# Editing a nanobody against an FeS cluster biogenesis protein

The target was an FeS cluster biogenesis domain-containing protein from Lactobacillaceae.

Target sequence: MKIEVTEQAQAKLEKYVEADKKILLDLDDGFGRYSDEGTCALLTKFRILVLDEGADLSDYSVHLESPIGTIYFKDSAKAFLDDGMSLKVDPKTQLLVFSNTKEIIDKSVNIIDAK

Starting nanobody and first template, numbered sequentially: QVQLVESGGGLVQAGGSLRLSCAASGRISRILVMGWYRQAPGKQRELVAAINFADDIKYGDFVKGRFTISRGNAKNTVYLQMNSLSVEDTAVYYCAAVVFEPSSDGDIYSISDPYWGQGTQVTVSS

In silico complex, binder last:
Amino acid sequence: MKIEVTEQAQAKLEKYVEADKKILLDLDDGFGRYSDEGTCALLTKFRILVLDEGADLSDYSVHLESPIGTIYFKDSAKAFLDDGMSLKVDPKTQLLVFSNTKEIIDKSVNIIDAK
Amino acid sequence: QVQLVESGGGLVQAGGSLRLSCAASGRISRILVMGWYRQAPGKQRELVAAINFADDIKYGDFVKGRFTISRGNAKNTVYLQMNSLSVEDTAVYYCAAVVFEPSSDGDIYSISDPYWGQGTQVTVSS
Repeated sequence: MKIEVTEQAQAKLEKYVEADKKILLDLDDGFGRYSDEGTCALLTKFRILVLDEGADLSDYSVHLESPIGTIYFKDSAKAFLDDGMSLKVDPKTQLLVFSNTKEIIDKSVNIIDAK
Repeated sequence: QVQLVESGGGLVQAGGSLRLSCAASGRISRILVMGWYRQAPGKQRELVAAINFADDIKYGDFVKGRFTISRGNAKNTVYLQMNSLSVEDTAVYYCAAVVFEPSSDGDIYSISDPYWGQGTQVTVSS
């Protein structure tokens, strides 16, 4: 399964790829193993989650092939995926935008480096 | 638009039980998270229980063991079974949901902002 990552979006992720970090396109609904506690479970959003190369990825069994390597994705959220997914940069906000063939799924995807 | 309707609140004696229900209706492709929050007079709204589309469940720290959230049948319904109630549980209980909703064109989907119900009063008397 493939995801387009534009040159501008690749530039935002390049340092993590060069550091051999794991890059996740993560639906954070407050329930996952890497969710921060203490926030309302209603803060459901996509994020780019950056983890160390040894991190436990057992919940992220869907692999998206991209120009920067594998982007990991939760099996439980695969209903958001289709054959035309992309990560782009909004030129006004400079935030990542996650889309599929039908819609803009999340227009303000933040990058979170969880160390 | 999405509407959340709570029911099952009321007056109950300490030590008693209540069951709240919440039904979501409207243009909903999928419920992503649904749950219950409460607000007592002079306090901030706090999580009681939530369930996501994968049936993961989360409870507020004060709730462990006394309350149970469950999903109803295919009508976008959640229940909150509240047992061993005490006066400290007196509050307005709100249903809340985040949904993946289709556009009016039917081919565009997006993650919603939270929807909130009108609230249902739970009063526990000693």

Every structure and binding outcome here came from computation rather than experiment.

## Design 1: V33→I/D56→E

Predicted binding after V33→I/D56→E was on par with the template's, so the template stayed. Both side chains grew by one carbon and still lay against target F31, but E56 brought its negative charge near target D29. Contacts gained elsewhere, including a salt bridge from binder R30 to target E103, gave no clear net benefit.

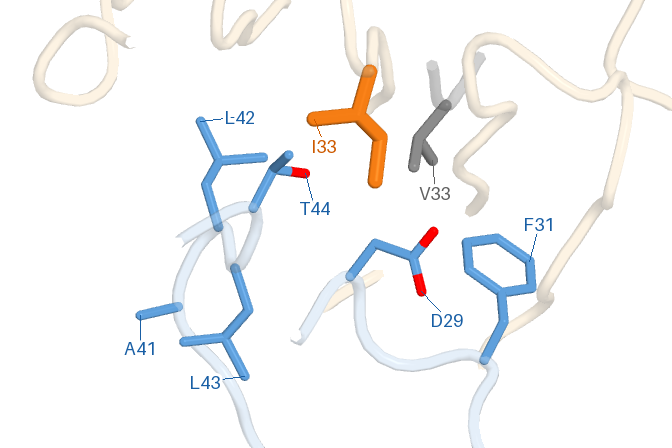
V33→I near target F31 and L42, with the old side chain gray, the new one orange and target residues blue. The close-ups each come from a single predicted structure, whose polar contacts are dashed; the description keeps to bonds found in a majority of the models.

## Design 2: R30→Y/I111→L

Against the template, R30→Y/I111→L computed as flat for binding. In CDR1, the tyrosine settled on target A79, which arginine had only grazed. In CDR3, leucine loosened the packing on target F46, and binder F53 also lost its contacts, so gains and losses may have cancelled.

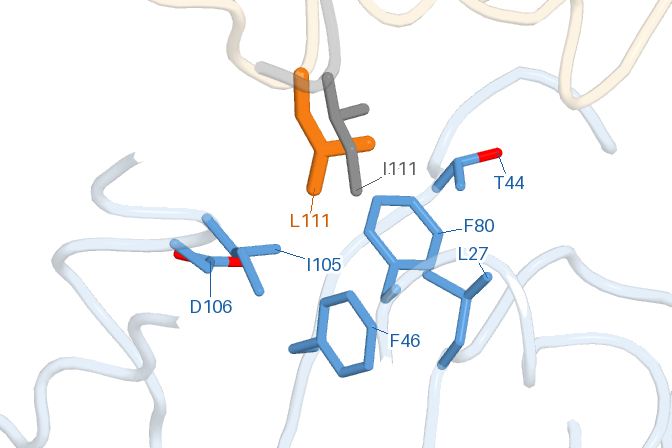
I111→L among target T44, F46, F80 and I105.

## Design 3: R30→F/L32→I

The model suggested that R30→F/L32→I left affinity about where it was. The new ring reached F80 on a target helix, and isoleucine kept leucine's contact with that residue. This patch apparently accepted other hydrophobic shapes without rewarding them.

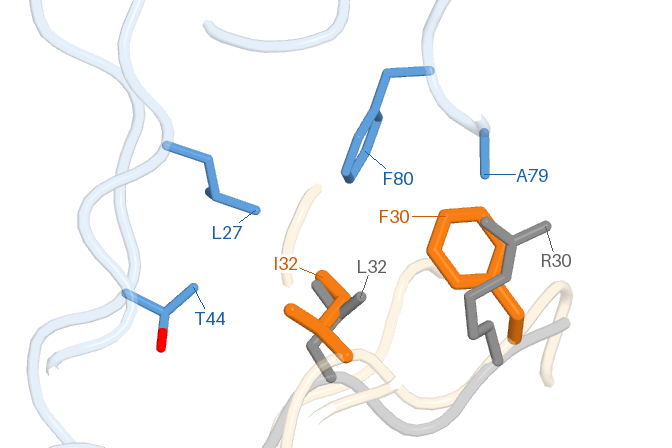
R30→F and L32→I beside target A79 and F80.

## Design 4: N52→L/I111→Y

The predicted affinity with N52→L/I111→Y trailed the template's by a wide margin. No reliable pose emerged. Leucine cannot make the side-chain hydrogen bond that binder N52 gave target D29, and tyrosine may have been too bulky beside target F46. Either edit could have been responsible.

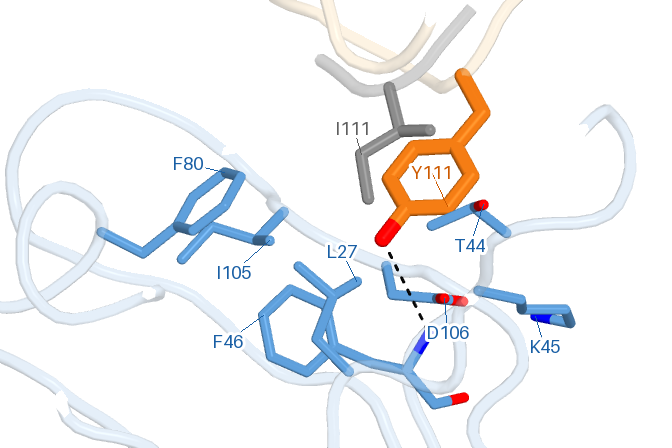
I111→Y near target T44, F46 and I105.

## Design 5: A50→T/A97→Y

For A50→T/A97→Y, the prediction was weaker binding than the template's. The two alanines had only brushed target F31 and L42, respectively. Larger side chains may have crowded the interface or disturbed the nanobody's fold, but the complex was too uncertain to tell.

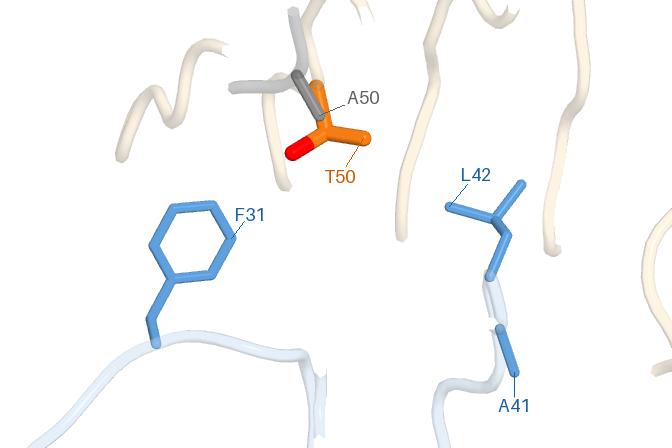
A50→T near target F31, A41 and L42.

## Design 6: D56→F/I108→Y/S110→T/I111→T

Modelled binding after D56→F/I108→Y/S110→T/I111→T was worse than the template's. In the template, D56 had rested on target F31 and I111 on target F46, while the other two positions made little contact. A smaller, more polar threonine may have suited F46 poorly, though no dependable pose was available to check this.

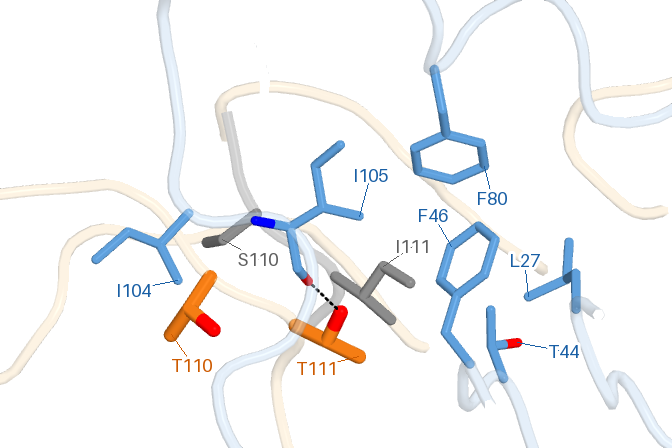
S110→T and I111→T near target F46, I104 and I105.

## Design 7: D56→I/F100→S/I108→F/Y109→K

The computed effect of D56→I/F100→S/I108→F/Y109→K on binding was negative. The binder could not be placed with confidence. Its F100 had spanned target F80 and E103, a surface serine is too small to cover, making that edit one plausible cause.

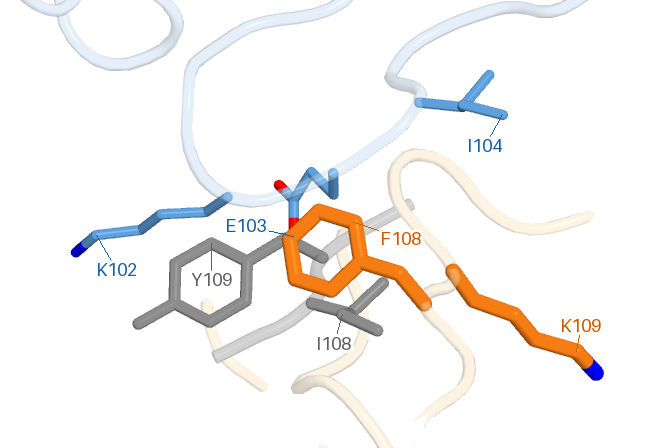
I108→F and Y109→K near target K102, E103 and I104, with the variant laid onto the template's pose.

## Design 8: I108→T/Y109→K

According to the model, I108→T/Y109→K left affinity much as before. Lysine kept tyrosine's packing on target E103 and added a salt bridge to it, while threonine met target I104. However, binder Y37 lost its hydrogen bond to the backbone of target A41, possibly offsetting the new charge pair.

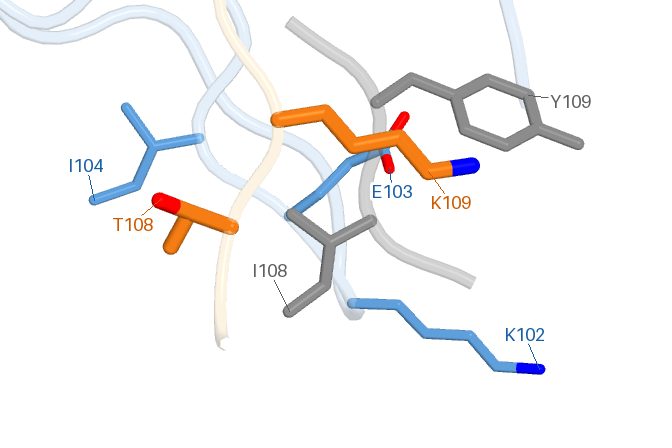
I108→T and Y109→K beside target E103 and I104.

## Design 9: D56→A/I108→S

The affinity expected from D56→A/I108→S roughly equalled the template's. Alanine still leaned on target F31, suggesting that this contact needed no acidic group. Binder I108 had no steady partner, and its replacement only skimmed target I104.

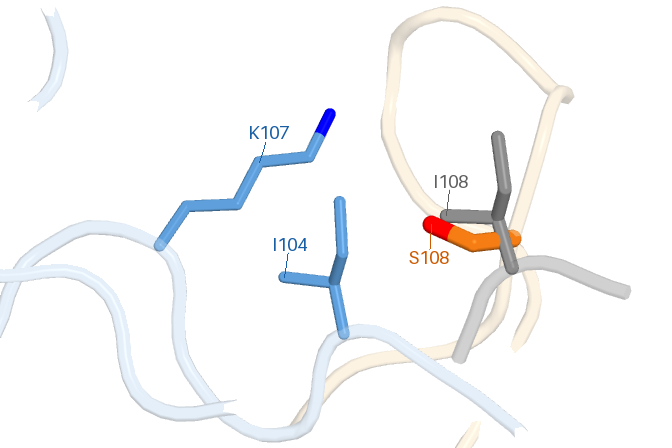
I108→S near target I104 and K107, with the old binder laid onto the new pose.

## Design 10: V33→I/D56→A/I57→T/F100→E

With V33→I/D56→A/I57→T/F100→E, binding was predicted to weaken. The pose was unreliable. The first two edits, both facing target F31, had been tolerated in other combinations. F100→E was a likelier cause, since it removed a ring from target F80 and could have put an acid beside target E103.

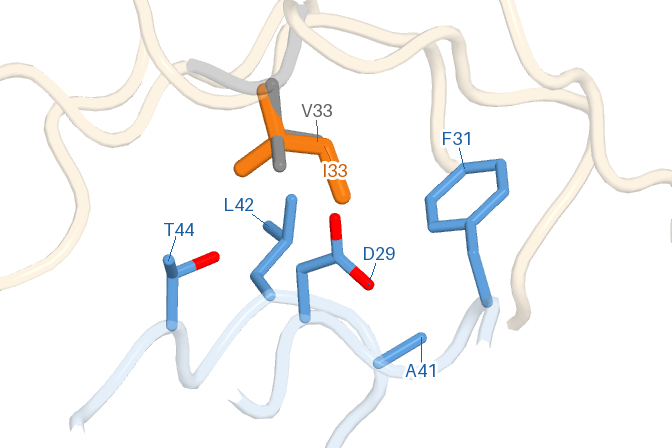
V33→I near target D29, F31 and L42.

## Design 11: D56→I/I111→D

Predicted binding after D56→I/I111→D was poorer than the template's. No trustworthy pose resulted. Burying aspartate where binder I111 had met target F46 would probably be costly, because a charge must shed water to sit there. The isoleucine facing target F31 could also have contributed.

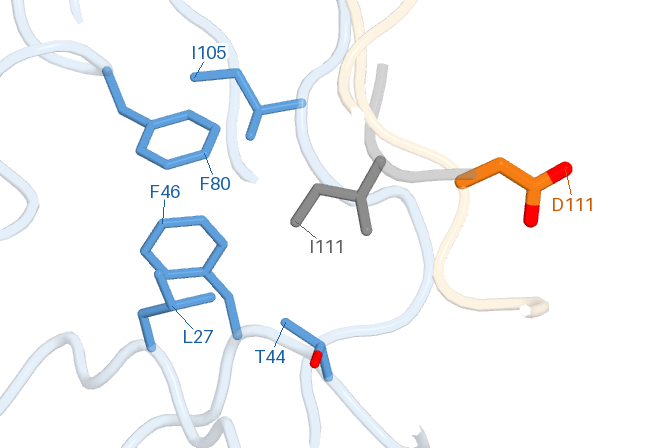
I111→D near target F46 and I105, with the variant laid onto the template's pose.

## Design 12: L32→W/A96→S

Compared with the template, L32→W/A96→S computed as unfavorable for binding. Binder L32 had nestled against target F80, and A96 against target L42. Tryptophan may have been too large or serine too polar for these hydrophobic contacts, and the uncertain pose left both possibilities open.

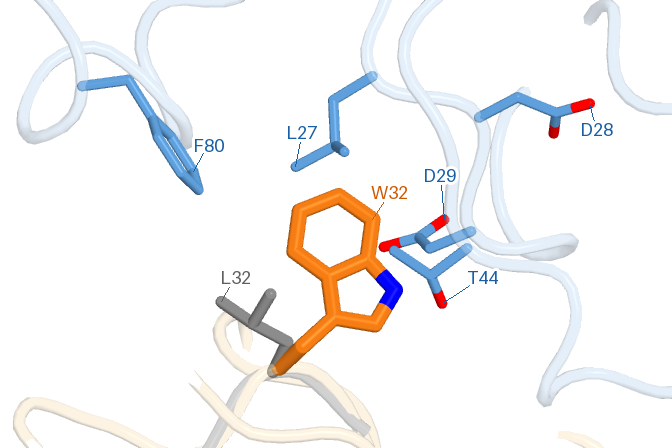
L32→W near target D29, T44 and F80, with the variant laid onto the template's pose.

## Design 13: N52→Y/A96→V/D107→E/I111→F

The model suggested that N52→Y/A96→V/D107→E/I111→F left affinity far lower than before. It found no convincing pose. Like design 4, this one replaced the asparagine bonded to target D29 and introduced a ring facing target F46, so those effects could not be separated. Valine may also have crowded target L42.

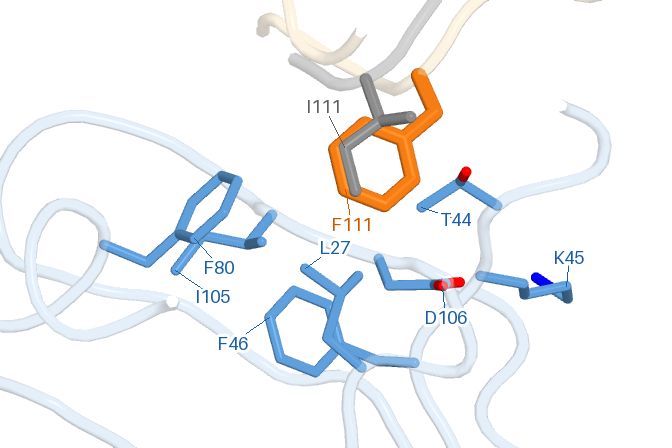
I111→F among target T44, F46, F80 and I105.

## Design 14: F53→I/I57→T

The predicted affinity with F53→I/I57→T exceeded the template's, and this design became the new template. In CDR2, F53 had pressed against target L27, S76 and A77, whereas isoleucine only grazed S76 and A79. Position 57 stayed at the fringe of target F31.

Elsewhere, binder R30 gained a salt bridge to target E103, while binder Y109 lost its packing there and Y37 its hydrogen bond. Removing the ring may have let the loops settle better, but the contacts did not clearly explain the gain.

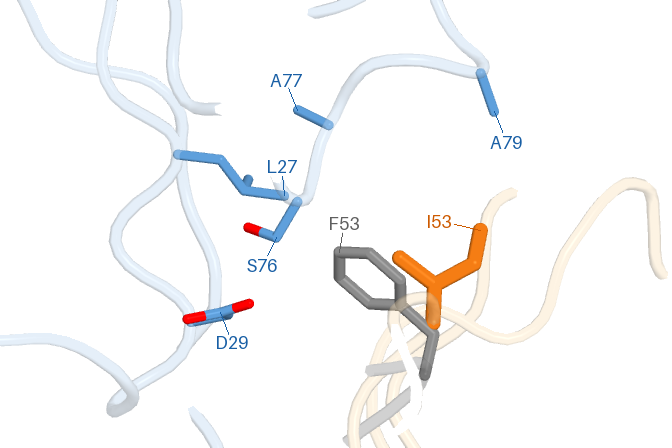
F53→I near target L27, S76, A77 and A79.

## Design 15: S29→L/R30→Y/A54→G/D56→E

For S29→L/R30→Y/A54→G/D56→E, the prediction was improved binding, and all four edits joined the template. Binder L29 lightly touched target E103. Y30 lay across target A79 and F80, giving up arginine's salt bridge and its hydrogen bond to the A79 backbone.

Where binder A54 had simply rested on target S76, glycine formed a backbone-to-backbone hydrogen bond, perhaps thanks to its flexibility. Binder E56 left target F31 to pack against and hydrogen-bond with S76, despite the like charge of nearby D29. R30→Y and D56→E had each appeared in a flat design, so any benefit from them probably depended on the surrounding edits.

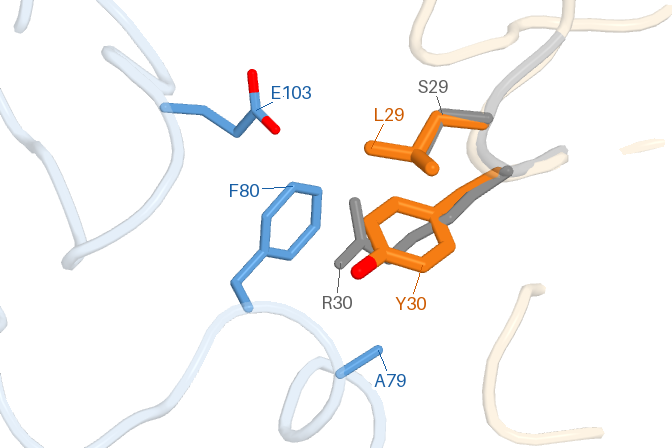
S29→L and R30→Y near target A79, F80 and E103.

## Design 16: Y30→I/L32→H

Modelled binding after Y30→I/L32→H was far worse than the template's, and the edits were dropped. Isoleucine retained only a faint contact with target A79, while histidine traded leucine's packing on target T44 and F80 for a hydrogen bond to D29. The pose shifted, and binder G54 and E56 lost their bonds to target S76. Losing CDR1's hydrophobic hold on F80 may have dislodged CDR2 as well.

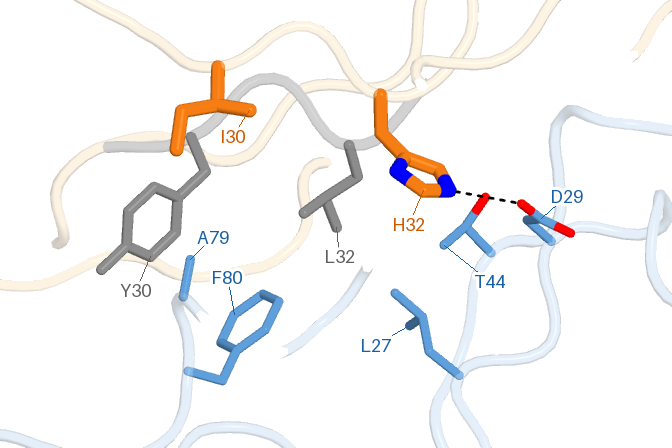
Y30→I and L32→H near target D29, T44, A79 and F80.

## The best design

Design 15 was best overall, carrying S29→L/R30→Y/F53→I/A54→G/D56→E/I57→T. Its predicted binding was far better than the starting nanobody's, although confidence in its interface was only moderate.

Final sequence: QVQLVESGGGLVQAGGSLRLSCAASGRILYILVMGWYRQAPGKQRELVAAINIGDETKYGDFVKGRFTISRGNAKNTVYLQMNSLSVEDTAVYYCAAVVFEPSSDGDIYSISDPYWGQGTQVTVSS

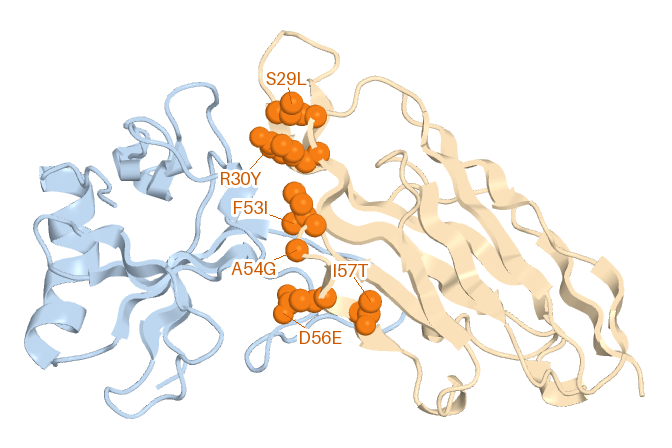
The final complex, with the target pale blue, the binder pale orange and side chains that differ from the start as orange spheres.

## What this target wants from a binder

The predictions favored hydrophobic cover over much of the site. Binder Y30, L32 and F100 gathered around target F80, and I111 met target T44 and F46. Binder V33, Y37, V98 and P114 surrounded target L42, with W116 on target C40.

They also favored polar anchors in CDR2: binder N52 bonded to target D29, K58 to the backbone of target G30, and G54 and E56 to target S76. Both gains included a smaller side chain in this loop, at 53 and then 54, though neither edit was tested alone.

The predictions argued against replacing binder N52 with leucine or tyrosine, making F100 polar, or putting aromatic or polar residues at 32 and 111, where leucine and isoleucine were both tolerated. These cautions are inferences from combined edits. A new salt bridge to target E103 did not by itself ensure better predicted binding.